The binder covered a mostly helical patch of a bacterial (d)CMP kinase, where exposed hydrophobic side chains lay among basic and acidic ones. Every structure and outcome described here came from computation, not from measurement.

Target: MNDQMVLVVGGPGGSGSSTIAKRLAKYFNIKRIYGGEYFRKEAKSRGFDSLEAFYKRAKEEDIKKIDQRVDNHFRDLAKKGGVLIESKIFSGIATKEKISCTSKIWITASLDVRVERVLGKEKIRGFLRKWFRRREIINDLTKRYEYDKERYHDLYGIDYDSPNKYNDLVIDSSHQVPDETFSLIINFLNNGKGEE

Starting minibinder, 82 residues: MTEEEKKEIIIRSIDDILEFLETGEVPAKYSEEDFYKRAPPLVELPVEEYPNAIEYFKSLRERLENGEMTPEEFYDILPPDQ

The predicted pose of the binder on its target:
Amino acid sequence: MNDQMVLVVGGPGGSGSSTIAKRLAKYFNIKRIYGGEYFRKEAKSRGFDSLEAFYKRAKEEDIKKIDQRVDNHFRDLAKKGGVLIESKIFSGIATKEKISCTSKIWITASLDVRVERVLGKEKIRGFLRKWFRRREIINDLTKRYEYDKERYHDLYGIDYDSPNKYNDLVIDSSHQVPDETFSLIINFLNNGKGEE
Amino acid sequence: MTEEEKKEIIIRSIDDILEFLETGEVPAKYSEEDFYKRAPPLVELPVEEYPNAIEYFKSLRERLENGEMTPEEFYDILPPDQ
Repeated sequence: MNDQMVLVVGGPGGSGSSTIAKRLAKYFNIKRIYGGEYFRKEAKSRGFDSLEAFYKRAKEEDIKKIDQRVDNHFRDLAKKGGVLIESKIFSGIATKEKISCTSKIWITASLDVRVERVLGKEKIRGFLRKWFRRREIINDLTKRYEYDKERYHDLYGIDYDSPNKYNDLVIDSSHQVPDETFSLIINFLNNGKGEE
Repeated sequence: MTEEEKKEIIIRSIDDILEFLETGEVPAKYSEEDFYKRAPPLVELPVEEYPNAIEYFKSLRERLENGEMTPEEFYDILPPDQ
């Protein structure tokens, strides 16, 4: 039954997409495949103890090759089915290459909300400590978004600012708790199953 | 993020606090509502204490620039209960 399902879930850092991806995979009893995990495995196989060490020493061309190898693995998994692929870019790849997916879902939130969600997970006490750390998180999320935008345009010609072009559902989770976002996705999937 | 990048972000954040203390105006990059929500102890500080607060933050800024303090040490000296 769900052994043919292919869900693609993405979102910018701090959007809550990983939480939702985990819940969806459990709900449908399918494997969740996280792109960051595969990228970390590639870095470790090359002798790096961390992604930070890898990015510091690796050439840009080598990073691109690992990106493409991970994305090739996702292409193979989508052919097999029974998978949730958590990736910032695979919905774009699947759209451009017309790879069949049950649904492609993008979960976003405003930068301010994403910053507060990341900060909240760190459980920092003290207004000054939060003040300074918040600025670091803003910088990290902003720089990572722009890096991903340029990288995915260069690799695949993807317009990262336009997730509606590549996803069947785009949800702004800024004013939602995870249960609400999850319910919206389940309702979408139930309503879209019988169409055509 | 590199240690040098962290230092630069911390210093710019100190400069925002110093701008407020030295001018009495919220830096243009913030809305007043957002700044006041996130910095209540700073907003409630009596004006007669501003010179002491300015000197405190300038000292920290200088120690960071001179390499006398790492970003990690900077966070460690900040009060956790404010």

The patch included the target's F127, L128, W131 and F132, flanked by R129, R133, R134, R135 and E136, with D112 and E116 nearby. The starting design was the first running best.

## Step 1: P79->G

Judged against the running best, P79->G diminished predicted binding. This loop proline had only grazed target G126, L128 and R129. Glycine made a backbone hydrogen bond to R129, but binder L78 lost its own, and binder F57 left target L128. New packing by binder P40 and L42 apparently did not compensate.

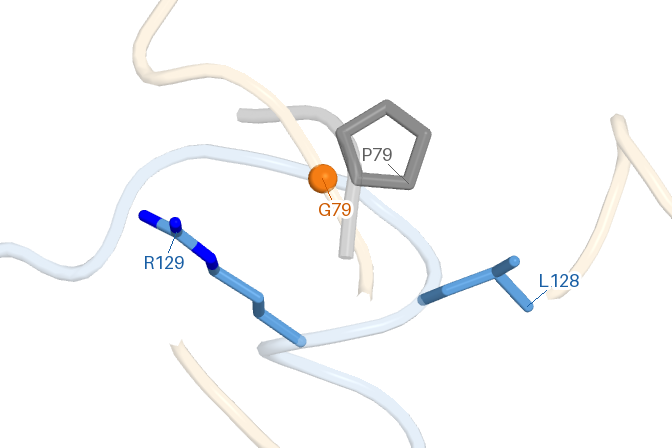
P79->G near target L128 and R129, with the old side chain gray, the new one orange and target residues blue. Only one of the repeated predictions is pictured each time, with dashes for its possible hydrogen bonds; the description keeps to bonds found in a majority of the models.

## Step 2: R38->L, P79->I

Between R38->L with P79->I and the running best, the predicted advantage went heavily to the running best. No reliable pose emerged. Binder R38, in helix 2, had formed salt bridges with target D112 and E116, which leucine cannot do, though the loop substitution may also have contributed.

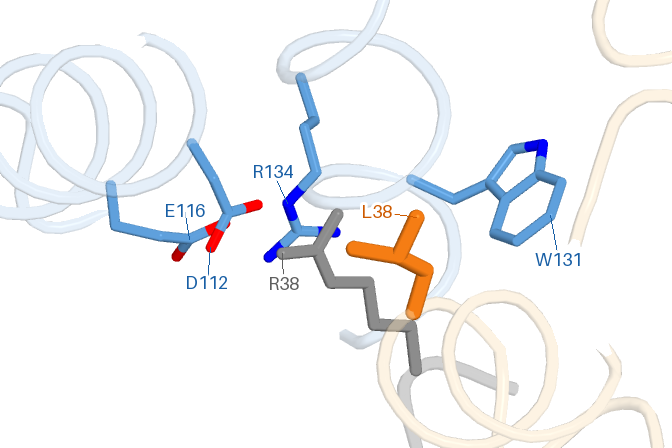
R38->L overlaid on the earlier pose, with target D112, E116, W131 and R134.

## Step 3: F57->V

In the F57->V variant, the modelled association was far weaker than in the running best, and its geometry was uncertain. Binder F57 had reached from helix 4 to target L128. Valine was probably too short to replace that contact, and may have left a cavity within the binder.

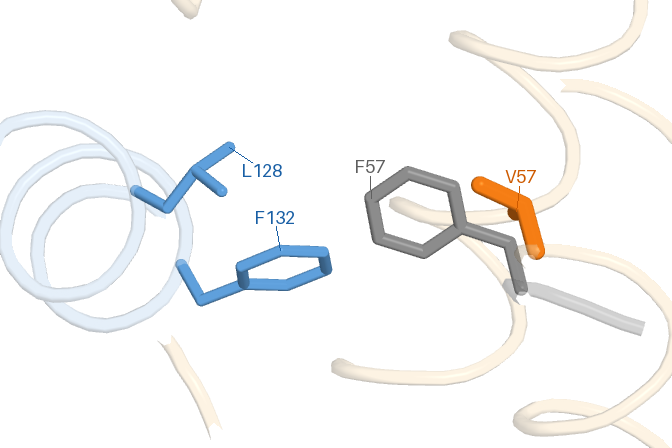
F57->V near target L128 and F132.

## Step 4: R12->E, D16->N, K29->A, L78->V

Under R12->E, D16->N, K29->A and L78->V, predicted binding was much worse, without a dependable pose. Binder D16 had paired with target R135, and binder L78 had rested against target L128, R129 and F132. Losing that charge or shortening that leucine could have mattered, but no substitution was isolated.

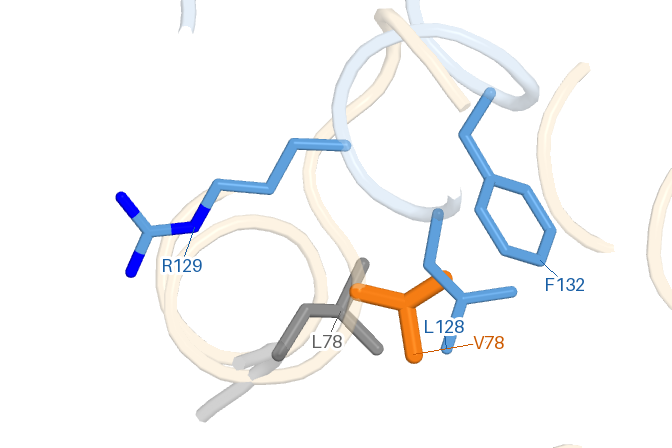
L78->V superimposed on the earlier pose, beside target L128, R129 and F132.

## Step 5: L78->R

After L78->R, the binder was expected to bind far more loosely, and could not be placed with confidence. The substitution put a positive charge in helix 5, where leucine had met target L128, F132 and the already positive R129. This spot seemed to prefer a nonpolar side chain.

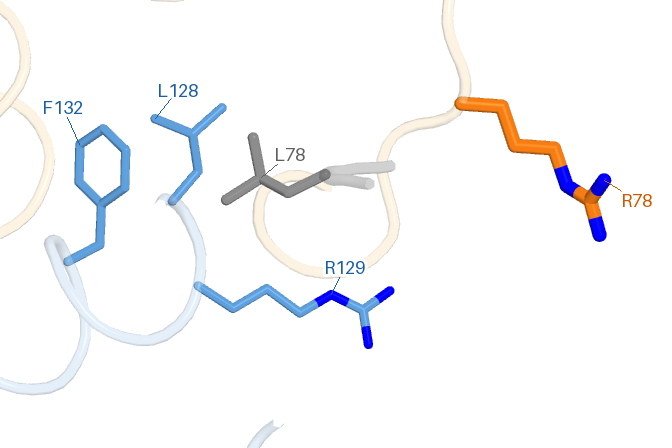
L78->R overlaid on the earlier pose, with target L128, R129 and F132.

## Step 6: K29->N, A39->L

Relative to the running best, K29->N with A39->L improved predicted binding, and both were carried forward. Binder K29 had sat near the like charge of target R135, which neutral asparagine only brushed. Leucine kept alanine's contact with target W131, and binder P40 gained packing on target F127. Less repulsion, fuller packing or both could explain the gain.

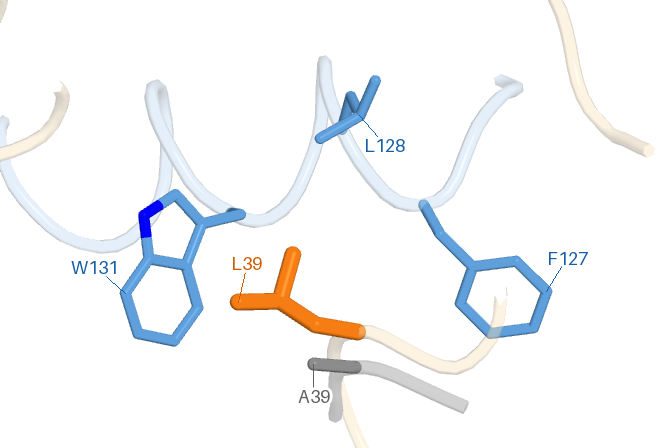
A39->L near target F127, L128 and W131.

## Step 7: L39->Y

Comparing L39->Y with the running best, the prediction strongly favored the running best. The variant had no trustworthy pose. Alanine and leucine had both fitted against target W131 from this loop, so tyrosine's larger ring and polar hydroxyl were probably hard to accommodate.

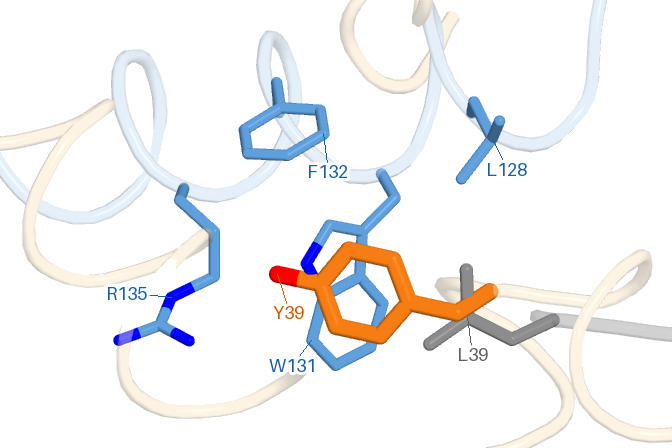
L39->Y placed on the earlier pose, among target L128, W131, F132 and R135.

## Step 8: D76->Y

In the D76->Y variant, the predicted interaction was much weaker, with no settled placement. Binder D76, in helix 5, had made a backbone hydrogen bond to target R129. That contact alone did not explain the result, though an acid may have suited this basic neighborhood better than a bulky ring.

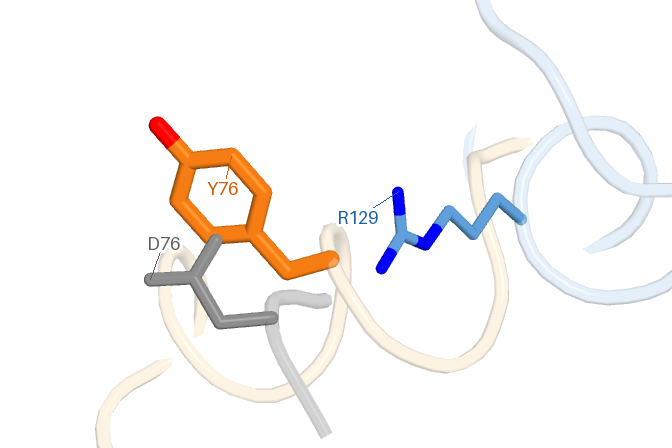
D76->Y overlaid on the earlier pose, beside target R129.

## Step 9: K6->R

Under K6->R, computed binding was better, and the variant became the running best. Lysine, in helix 1, had hardly reached target E136. Arginine packed against it and formed a salt bridge, and binder I10 also gained contact with it. These gains apparently outweighed the like charge of target R133 nearby and the loss of binder D16's bridge to target R135.

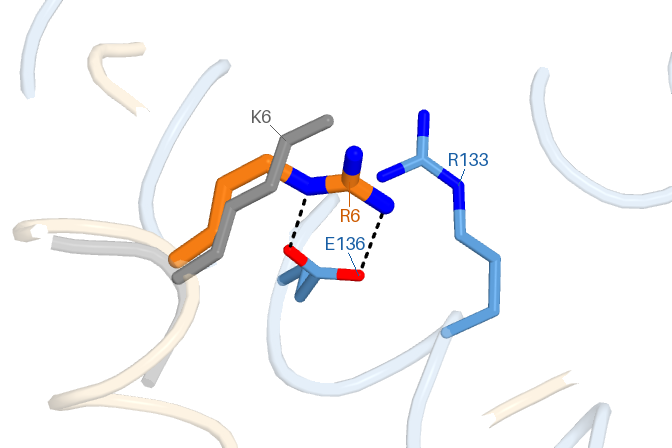
K6->R near target R133 and E136.

## Step 10: I17->L, Y50->R, K58->R, P79->G

After I17->L, Y50->R, K58->R and P79->G, the binder was predicted to bind more tightly, and all four were kept. Binder L17 packed on target W131 and F132 as isoleucine had, while positions 50 and 58 made no steady contact before or after. Binder G79 traded packing on target L128 for a backbone hydrogen bond to R129.

Binder D34 gained a backbone hydrogen bond to target W131 and a salt bridge with R135, while binder I10, Y30 and D76 gave up contacts. No single substitution could be credited. P79->G alone had lowered predicted binding in step 1, so it either depended on context or was offset by its companions.

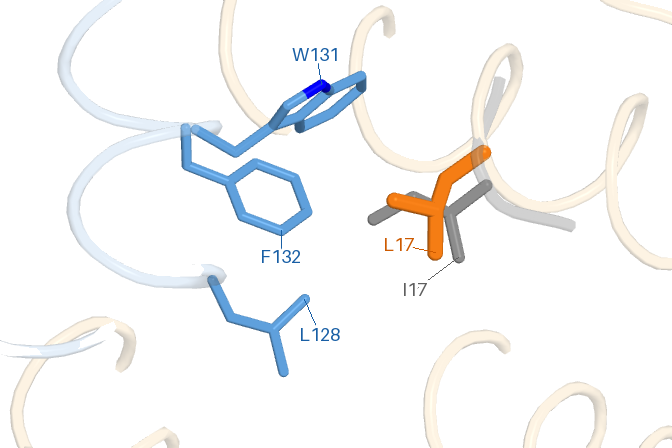
I17->L near target L128, W131 and F132.

## Step 11: S13->D

Judged against the running best, S13->D sharply reduced predicted binding. Aspartate, in helix 1, kept serine's packing on target F132 and R135 and added a salt bridge with R135. However, binder D34 lost its bonds to target R135 and W131. The new bridge may merely have displaced the old one, while crowding a charge against an aromatic ring.

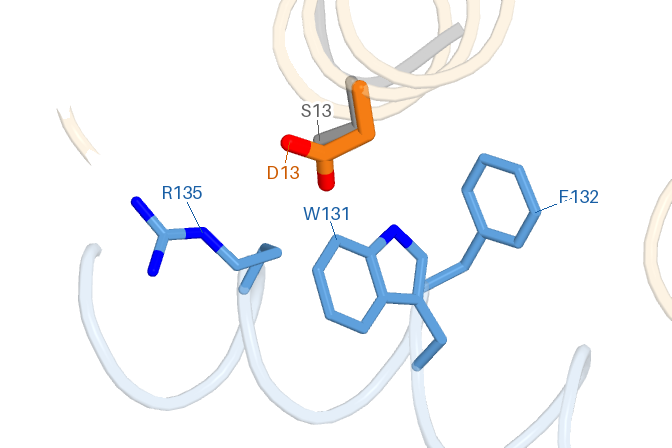
S13->D near target W131, F132 and R135.

## Step 12: R38->I, F74->R

For R38->I with F74->R versus the running best, the computed advantage lay firmly with the running best. No convincing pose was found. Isoleucine could not keep binder R38's bridges to target D112 and E116, and arginine replaced a helix 5 ring that had packed on target F132. Either change could have been costly.

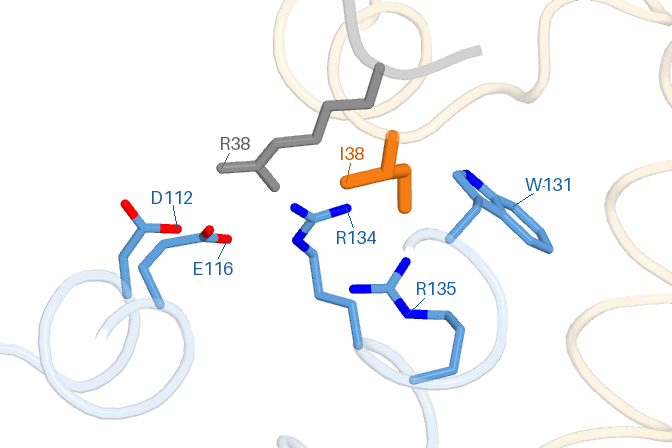
R38->I overlaid on the earlier pose, with target D112, E116, W131, R134 and R135.

## Step 13: L78->G

In the L78->G variant, the modelled grip on the target was weaker. Glycine made a backbone hydrogen bond to target R129 but surrendered leucine's packing on L128, R129 and F132. Binder D34 and F35 also lost contact with target W131. As in step 5, leucine's nonpolar bulk appeared valuable.

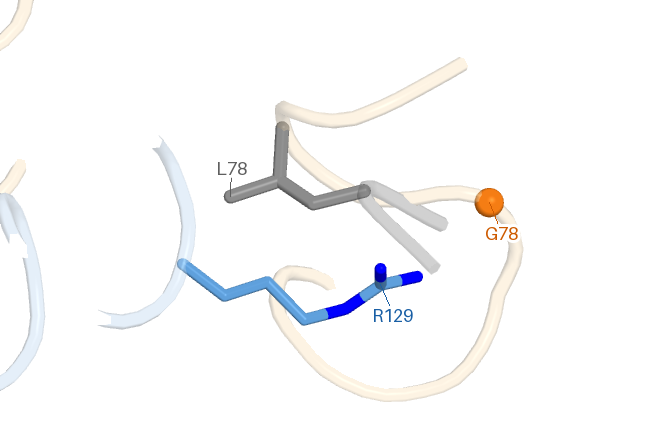
L78->G beside target R129, with the old binder laid onto the new pose.

## Step 14: R6->V, L39->I, F57->T, F74->H

Under R6->V, L39->I, F57->T and F74->H, expected binding was far worse, and the pose was unresolved. Valine could not form binder R6's bridge to target E136, and the other substitutions altered side chains lining target L128, W131 and F132. Shrinking F57 echoed step 3, but the causes could not be separated.

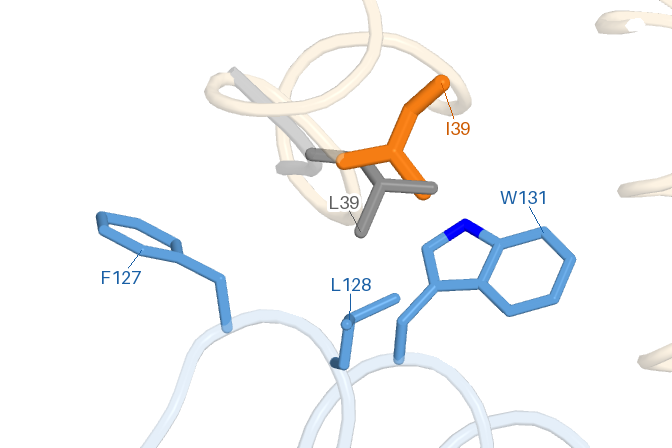
L39->I superimposed on the earlier pose, near target F127, L128 and W131.

## Step 15: P80->D

After P80->D, the binder was predicted to bind about as before, and the running best stood. This loop proline had packed on target R125 and R129. Aspartate made no steady contact despite their opposite charge, while binder D76 regained its backbone hydrogen bond to R129. Proline's packing here therefore seemed dispensable.

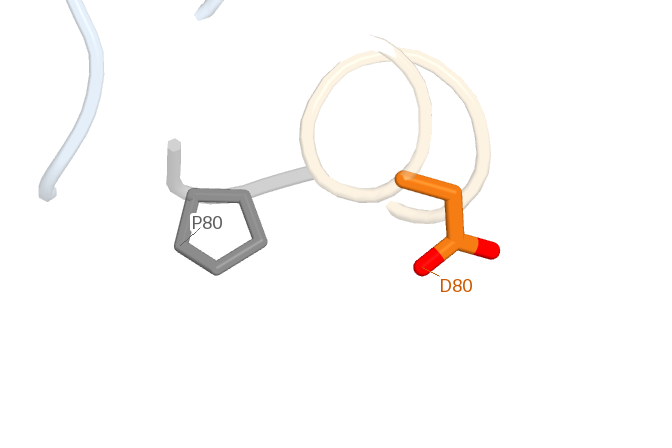
P80->D, with the old binder laid onto the new pose and no target residue close enough to draw.

## Step 16: I10->V, L17->K, P80->R, Q82->I

Against the running best, I10->V, L17->K, P80->R and Q82->I greatly diminished predicted binding, leaving no credible pose. Lysine introduced charge where binder L17 had packed on target W131 and F132, and arginine did so where binder P80 had met target R125 and R129. Both were plausible liabilities, though neither was tested alone.

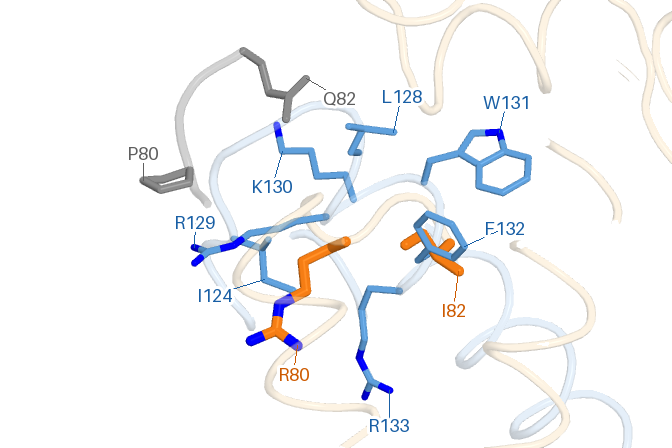
P80->R and Q82->I overlaid on the earlier pose, near target L128, R129, W131 and F132.

## Step 17: T2->D, R6->S, I14->L, F74->Y

Between T2->D, R6->S, I14->L and F74->Y together and the running best, the running best held a large predicted advantage. The variant's placement was uncertain. Serine could not sustain binder R6's bridge to target E136, and aspartate added an acid near target E52. Binder I14 and F74 had both packed on target F132, so those conservative changes could also have contributed.

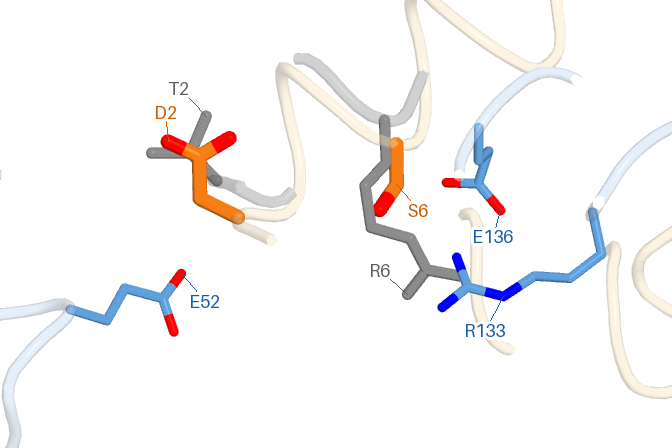
R6->S and T2->D placed on the earlier pose, with target E52, R133 and E136.

## The resulting design

The overall best came from step 10 and carried K6->R, I17->L, K29->N, A39->L, Y50->R, K58->R and P79->G. It was predicted to bind far better than the starting design, with a confidently modelled interface.

Final sequence: MTEEERKEIIIRSIDDLLEFLETGEVPANYSEEDFYKRLPPLVELPVEERPNAIEYFRSLRERLENGEMTPEEFYDILGPDQ

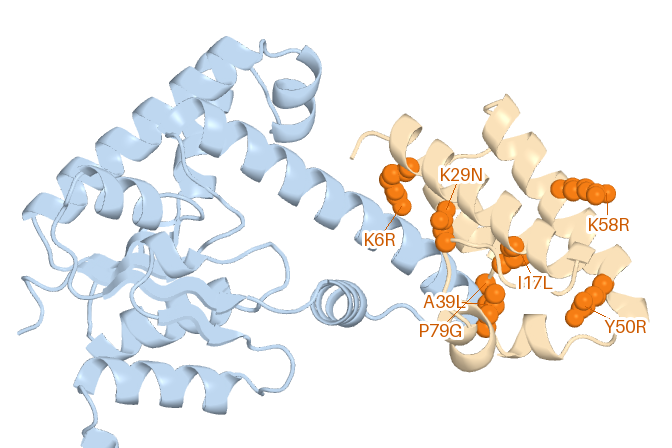
The final complex, with the target pale blue, the binder pale orange and side chains that differ from the start as orange spheres.

The predictions favored nonpolar cover over target L128, W131 and F132, supplied by binder I14, L17, F35, L39, F57, F74 and L78. Single substitutions supported a large ring at 57, leucine over tyrosine at 39, and leucine at 78. Binder Y75, never varied, both packed against and hydrogen-bonded to the stretch from target R129 to E136.

Around that center, the favored design paired opposite charges: binder R6 with target E136, binder D34 with target R135, and binder R38 with target D112 and E116. Only R6 was tested alone. The predictions argued against positive charge at binder position 78, aspartate at 13, tyrosine at 76, and shrinking the side chains at 57 or 78, even when a substitution brought a new polar contact.